The binder, a nanobody, covered a patch of strands and adjoining loops on a bacterial RNA-binding S4 domain-containing protein. The patch mixed acidic, basic and hydrophobic side chains.

Target sequence: MEKPRLDKWLWQARLFKTRVLAAREIRAGHVRVNGGRVKPSRSLEQDDLLAIRREGFIQQLRIVDYAARRGPPKEAAMLYEETKATETARLDAAARHKAGTARAPAPAGRPDKRQRRNIRRSLGKG

Starting nanobody: DVQLVESGGGVVQPGGSLRLSCVASGYTGSFDAMGWYRQAPGKEREKVAHITSYGKIKYADSAKGRFTISRDESKNTVYLQMNSLRPEDTAAYYCRAISFRLMKNYWGQGTLVTVSS

This is the structural model for those sequences.
Amino acid sequence: MEKPRLDKWLWQARLFKTRVLAAREIRAGHVRVNGGRVKPSRSLEQDDLLAIRREGFIQQLRIVDYAARRGPPKEAAMLYEETKATETARLDAAARHKAGTARAPAPAGRPDKRQRRNIRRSLGKG
Amino acid sequence: DVQLVESGGGVVQPGGSLRLSCVASGYTGSFDAMGWYRQAPGKEREKVAHITSYGKIKYADSAKGRFTISRDESKNTVYLQMNSLRPEDTAAYYCRAISFRLMKNYWGQGTLVTVSS
Repeated sequence: MEKPRLDKWLWQARLFKTRVLAAREIRAGHVRVNGGRVKPSRSLEQDDLLAIRREGFIQQLRIVDYAARRGPPKEAAMLYEETKATETARLDAAARHKAGTARAPAPAGRPDKRQRRNIRRSLGKG
Repeated sequence: DVQLVESGGGVVQPGGSLRLSCVASGYTGSFDAMGWYRQAPGKEREKVAHITSYGKIKYADSAKGRFTISRDESKNTVYLQMNSLRPEDTAAYYCRAISFRLMKNYWGQGTLVTVSS
């Protein structure tokens, strides 16, 4: 199997919903390969390390295999291995989100309820 | 600076054995995975085997049953015991180490293995 482009592989692995979104996130520096910024056209190799910025955590994974097509979710998940640190970080982020949500409806004059919705854009950037 | 140095390559007859070693220096702690790749003349580099810091091992089909990977974490050293060698195993063998902490892959310079009569 020929070494795939990063943007296509990310879409095939179902790590992004569309190839266009994957390319956009790569150009924004939200996907790094082996610690560096890359272009969407970067050729991937087995055991390359990806860091993908997500909401509230960094998803770290190792490339295991290449794909001929975008298959169903179980096949897509076989293309990479996430780190245990990623599993931990995802669970921690989910716990912080629940805790933050539980505290978010402070009824007495949370002055930035609309402001917090606008802040969602800045967090999604990071 | 992290360096990987391979040793143990050489010329061996078909059916023979070799043990490759790879010693890493300049790295604090254990790598998340270490492994072996090979590149035969005119061919693309291919994975042979890897072992994770948890002891999980994977072999390429061409290596199963003949090669054994092992790791000495106290010395940041990985080994590849190669038995029942065949001419098609002739290649440069490279050590690779993976650090998620530093988000880096490290490669050795390679050690030549030639299997011929």

Numbering runs sequentially along each chain, without an antibody scheme. All structures and effects on binding here were computational predictions, and none was measured.

At the start, the binder's CDR3 laid I98, F100 and M103 around target L49, while binder Y37, K47 and R96 met target D47. From CDR2, Y54 and K56 reached target K84 and E81. Each mutant was built on the best design so far, called the working design, and compared with it.

## Mutant 1: H50K

Binder H50, in CDR2, only grazed target R62. The swap H50K was predicted to leave a weaker binder and was dropped. The mutant could not be placed reliably on the target, so any reason is an inference, but lysine would have brought a positive charge near that arginine.

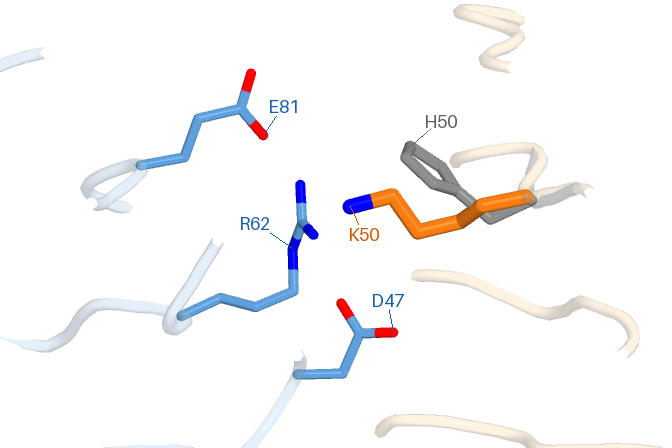
H50K laid onto the earlier design's pose, with the old side chain gray, the new one orange, and target D47, R62 and E81 blue. Dashes in these pictures mark polar contacts in a single prediction; a bond that most other predictions lack is treated as absent in the text.

## Mutant 2: N105T

Binder N105, in CDR3, hydrogen-bonded to target N34. With N105T, the nanobody was expected to bind more strongly, and this became the working design. Threonine rested against target L49, where its methyl group may have suited the hydrophobic surface. The gain came despite losing binder K56's salt bridge to target E81 and binder F100's contact with target L61.

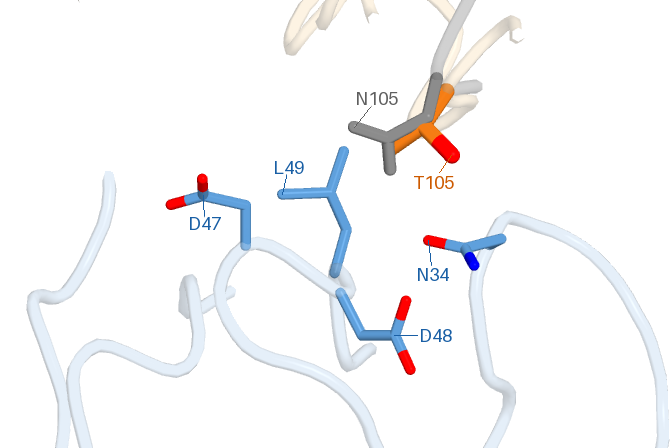
N105T with target N34, D47, D48 and L49.

## Mutant 3: Y54K

In the working design, CDR2 residue Y54 no longer touched the target consistently. Y54K was classed as enhancing predicted affinity and was carried forward. Lysine found no lasting partner either, so the contacts did not explain the gain.

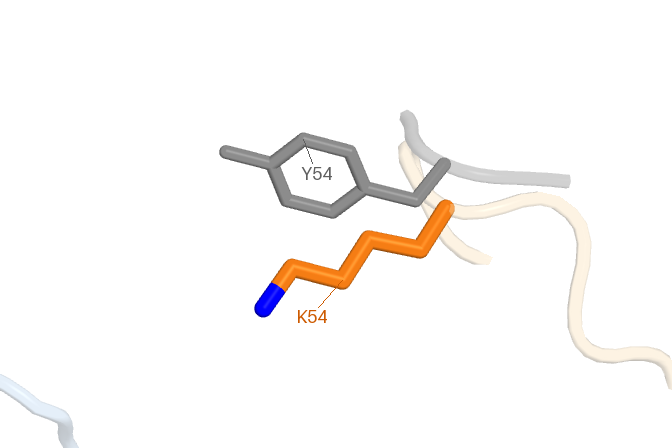
Y54K, with no target residue close enough to be drawn.

## Mutant 4: F100T and M103Y

Binder F100 lay against target L49, R62 and T83. Binder M103 touched target L49 and Q60 and made a backbone hydrogen bond with G35. Together, F100T and M103Y severely compromised predicted affinity, and both were discarded.

Threonine kept only the contact with target T83. Tyrosine retained methionine's contacts, reached target L50 and A51, and hydrogen-bonded to the L50 and L61 backbones. Losing the phenyl ring's broad coverage was a plausible cause, though neither swap was tested alone.

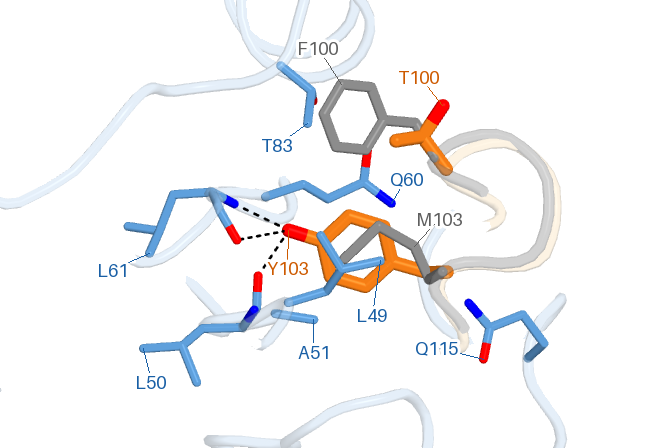
F100T and M103Y with target L49, L50, A51, Q60, L61 and T83.

## Mutant 5: R96M

Binder R96, at the base of CDR3, leaned on target D47, formed a salt bridge with D48 and hydrogen-bonded to the Q46 backbone. R96M left a far weaker binder in the prediction and was rejected. No dependable binding arrangement emerged. Methionine is long but uncharged, which suggested that this working design relied on arginine's polar tip.

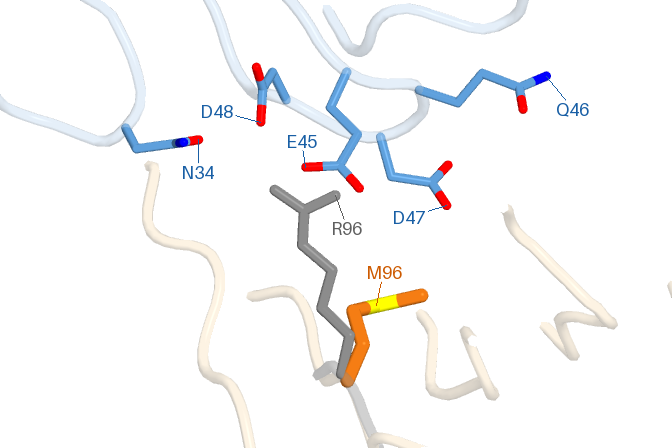
R96M laid onto the earlier design's pose, with target N34, E45, Q46, D47 and D48.

## Mutant 6: H50D

Binder H50 now brushed both target D47 and R62. The H50D mutant was computed to bind about as strongly as the working design, which stayed unchanged. Aspartate formed a salt bridge with target R62 but also sat near the like-charged D47. Elsewhere, binder I98 and F100 gained contacts while R45 and R96 lost salt bridges. These effects may have cancelled out.

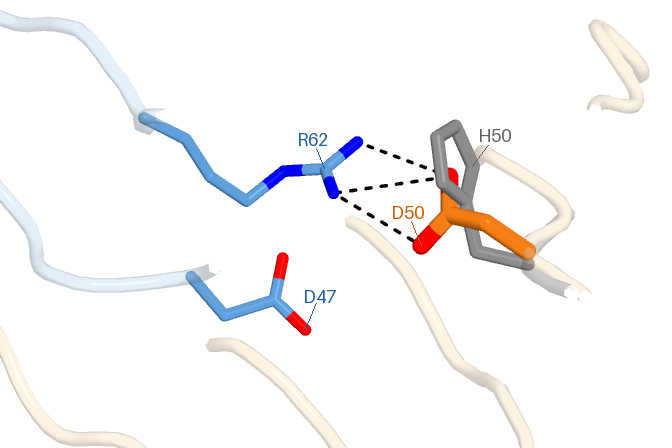
H50D with target D47 and R62, the old binder laid onto the new pose.

## Mutant 7: I98K

Binder I98, in CDR3, sat against target D47 and L49. I98K was predicted to be strongly affinity-lowering and was set aside. The mutant's placement was too uncertain to read contacts from. A long, positive side chain probably fitted poorly beside target L49 and R62, even with an aspartate nearby.

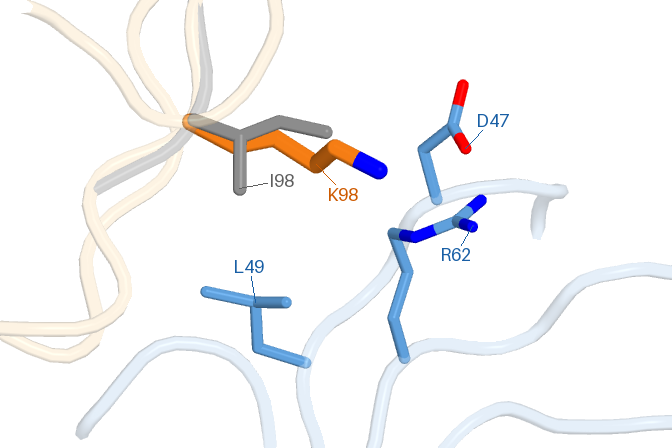
I98K laid onto the earlier design's pose, with target D47, L49 and R62.

## Mutant 8: R96W

The swap R96W replaced the binder arginine that engaged target Q46, D47 and D48. It sharply reduced predicted affinity and was not kept. Tryptophan lay against target D47 and R62 without arginine's salt bridge or backbone hydrogen bond. Binder I98 lost touch with target D47, and T105 with L49, so the bulky ring may have displaced its neighbours. Regaining binder K56's salt bridge to target E81 did not compensate.

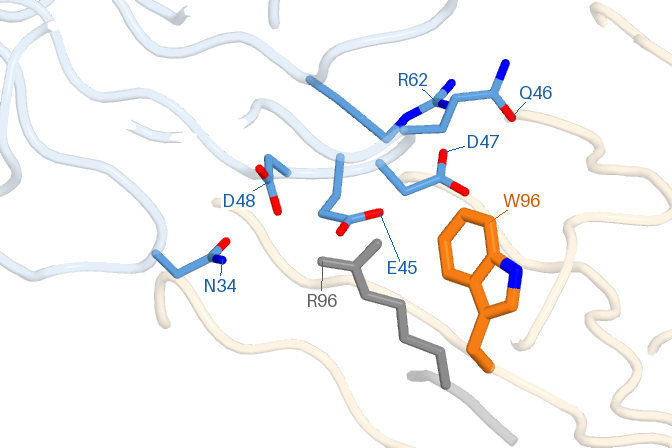
R96W with target N34, E45, Q46, D47, D48 and R62.

## Mutant 9: S99G

Binder S99, in CDR3, skimmed target L49. S99G was expected to leave an equally good binder and was not adopted. Glycine remained just as marginal, although binder Y37 and K47 settled against target D47. The serine side chain apparently contributed little.

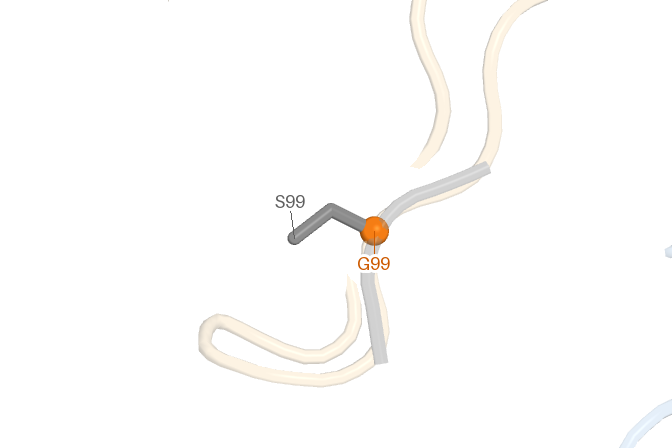
S99G, with no target residue near enough to be shown.

## Mutant 10: T52S and I98S

Binder T52, in CDR2, had no regular partner, while I98 touched target D47 and L49. With T52S and I98S, modelled binding was about as strong as before, so the working design stood.

S52 hydrogen-bonded to target E81, and S98 kept only the L49 contact. Binder A33, K54 and K58 gained contacts with target R62, E82 and D65, respectively, while contacts with target E45 and binder M103's contact with Q60 disappeared. The interface seemed to have traded one set of interactions for another.

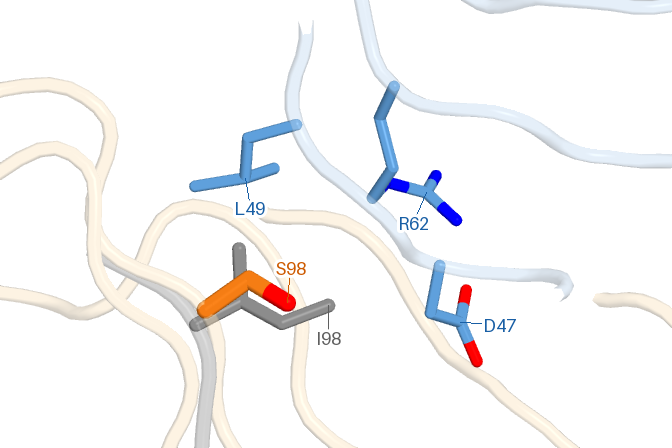
I98S with target D47, L49 and R62.

## Mutant 11: I98E

I98E put an acid in place of the binder isoleucine lying on target D47 and L49. It was classed as lowering predicted affinity and was dropped. Glutamate touched target L49 and formed a salt bridge with R62, but binder R45 lost its bridge to target E45. The cost of shielding a charge from water, close to acidic D47, may have outweighed the new pairing.

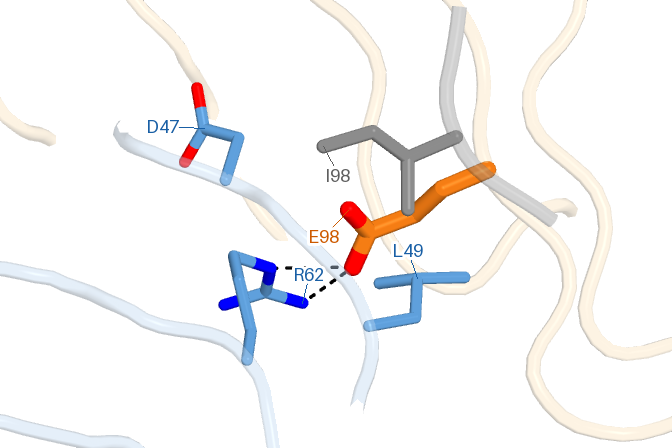
I98E with target D47, L49 and R62.

## Mutant 12: R96S

R96S shortened the binder side chain that reached target Q46, D47 and D48. The swap badly compromised computed affinity and was discarded. The complex could not be modelled with any certainty. Serine presumably offered neither the reach nor the charge to engage those residues.

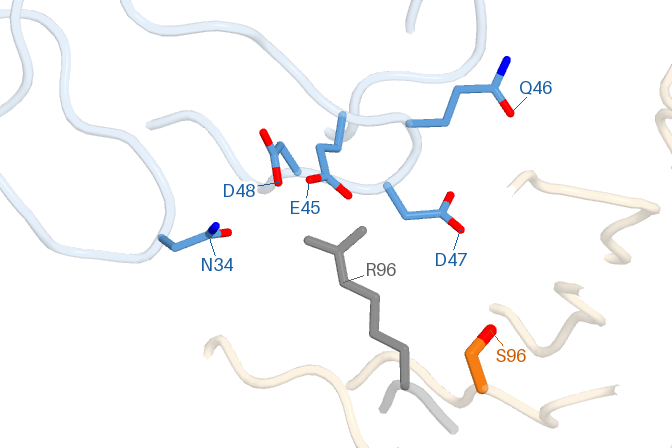
R96S with target N34, E45, Q46, D47 and D48.

## Mutant 13: K104R

Binder K104, in CDR3, made only glancing contact with target N34 and L49. K104R left an equally good binder by prediction and was not carried forward. Arginine kept the same charge and the same faint contacts, as might be expected at the rim of an interface.

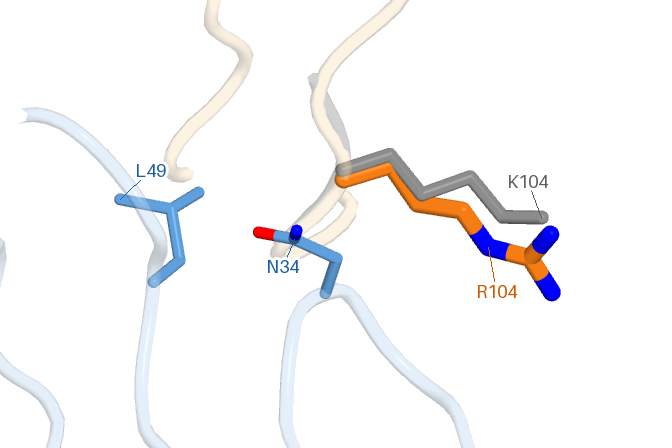
K104R with target N34 and L49.

## Mutant 14: I98H and K104R

Binder I98 rested on target D47 and L49, and K104 lay loosely beside N34 and L49. The mutant carrying I98H and K104R was predicted to bind more weakly than the working design and was rejected.

Histidine kept isoleucine's contacts and added a hydrogen bond to the target D47 backbone, arginine only brushed L49, and the binder shifted on the target. Since K104R alone had been neutral, I98H was the likelier cause, perhaps because its rigid ring was hard to accommodate.

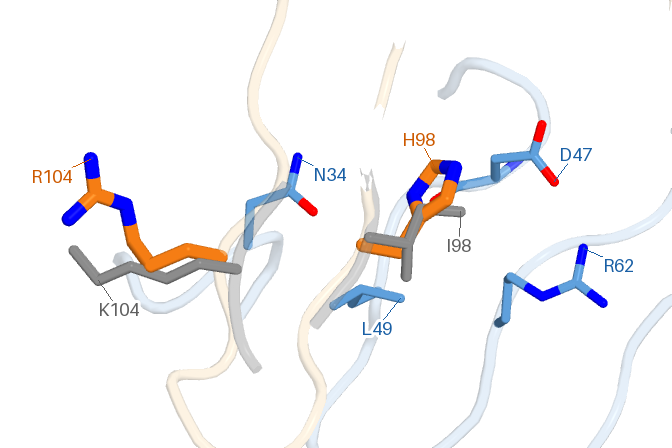
I98H and K104R with target N34, D47, L49 and R62.

## Mutant 15: K104H

K104H replaced the binder lysine at the fringe of target N34 and L49. It was judged to preserve predicted affinity, and the working design was retained. Histidine hydrogen-bonded to the target N34 backbone, but an exposed bond competes with water and may have added little.

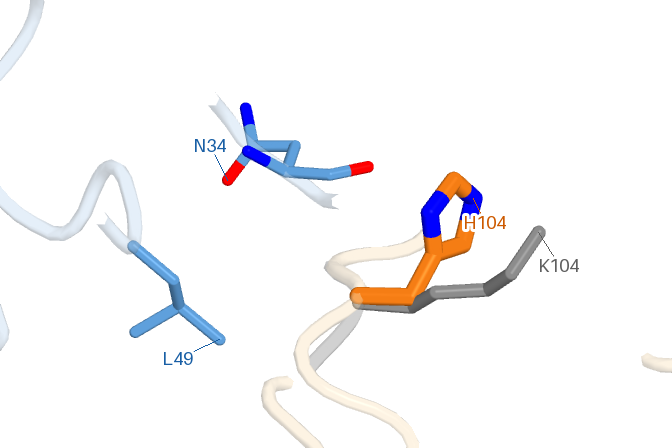
K104H with target N34 and L49.

## Mutant 16: I98S and T105N

Binder I98 touched target D47 and L49, and T105 also touched L49. Combining I98S with T105N, a return to the starting asparagine, boosted predicted affinity and gave a new working design.

Serine only grazed target L49 and R62, while asparagine touched L49 and hydrogen-bonded to the D47 backbone. Binder A33 met target R62, and binder H50 and K58 reached V64. Contacts with target E45 were lost, as was binder R96's bridge to D48.

I98S had been neutral alongside T52S, and threonine had earlier beaten asparagine at 105, so the benefit probably depended on the combination. The smaller serine may have let asparagine and the rest of the binder settle differently.

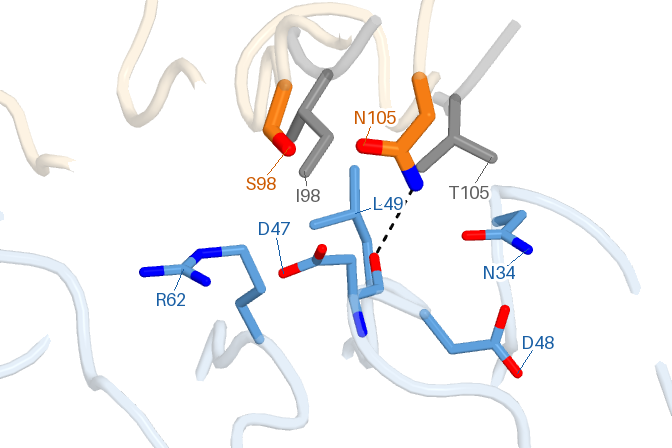
I98S and T105N with target N34, D47, D48, L49 and R62.

## Mutant 17: T52N and F100L

Binder T52 lightly touched target R62 and E81. Binder F100 spanned target L49, Q60, L61, R62 and T83, with a backbone hydrogen bond to Q60. T52N and F100L together were predicted to leave an equally good binder, and neither was kept.

Asparagine lay against target E81 and hydrogen-bonded to it. Leucine preserved phenylalanine's contacts except that with R62. A sizeable hydrophobic side chain therefore seemed sufficient at 100, although N52 could have masked a loss.

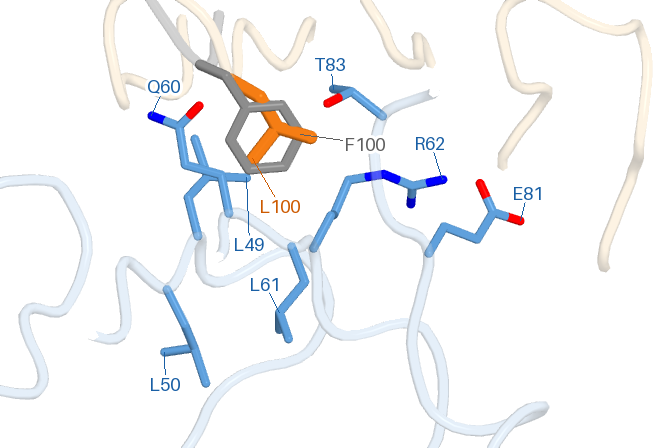
F100L with target L49, L50, Q60, L61, R62, E81 and T83.

## Mutant 18: R96L

Binder R96 now lay against target D47 and formed its salt bridge there. The R96L mutant was expected to bind about as strongly as the working design and was not adopted. Leucine kept the D47 contact without the bridge, and binder K58 lost its hydrogen bond to the target V64 backbone.

The earlier swaps at 96 had been made when arginine also engaged target Q46 and D48. The rearranged interface may have depended less on it, or leucine may simply have fitted better. These mutants could not separate the two explanations.

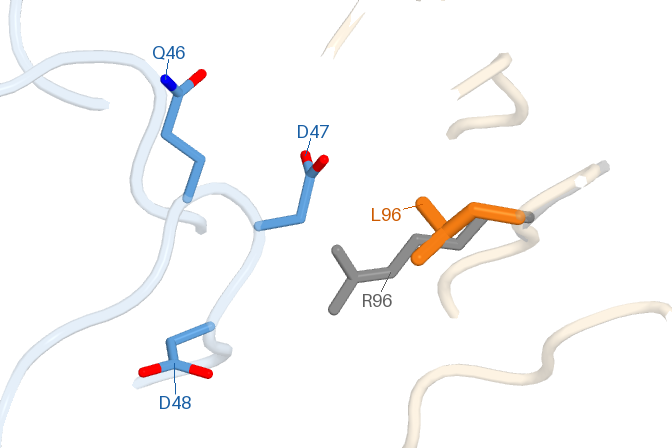
R96L with target Q46, D47 and D48.

## The final design

Mutant 16 was the best overall, differing from the start only by Y54K and I98S. It was predicted to bind far better than the starting nanobody, with a confidently modelled interface.

Final sequence: DVQLVESGGGVVQPGGSLRLSCVASGYTGSFDAMGWYRQAPGKEREKVAHITSKGKIKYADSAKGRFTISRDESKNTVYLQMNSLRPEDTAAYYCRASSFRLMKNYWGQGTLVTVSS

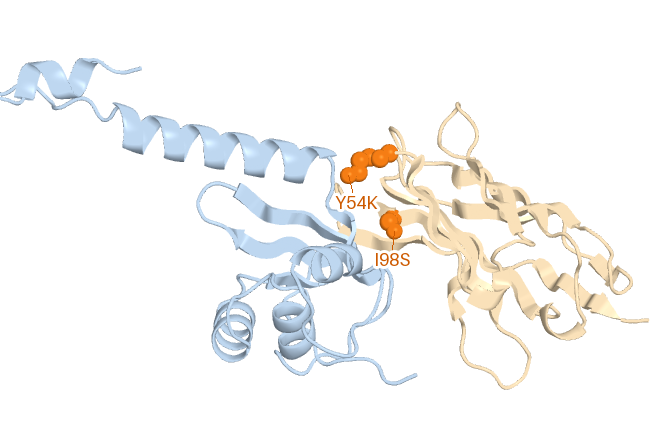
The whole final complex, with the target pale blue, the binder pale orange, and side chains that differ from the start as orange spheres.

## What the target wants

The predictions favored hydrophobic cover over target L49 and its neighbours. Binder position 100 suited phenylalanine, or possibly leucine, and M103 covered target L49, L50 and A51. The F100T and M103Y pair was one to avoid.

Around target D47, they favored polar partners: binder Y37, K47, R96 and N105. Arginine was the safest choice at 96, where methionine, tryptophan and serine were costly and leucine was tolerated in the final background. Binder K56 and K58 supplied salt bridges to target E81 and D65, though neither position was varied.

At binder position 98, between target D47, L49 and R62, the predictions favored a small, neutral serine paired with N105, and disfavored lysine, glutamate and probably histidine. Lysine was also disfavored at 50, but was preferred to tyrosine at 54 for reasons the contacts left unexplained. Positions 99 and 104 tolerated the swaps tried. Overall, the predictions favored keeping the hydrophobic centre covered and uncrowded, and a new salt bridge or hydrogen bond did not by itself ensure a gain.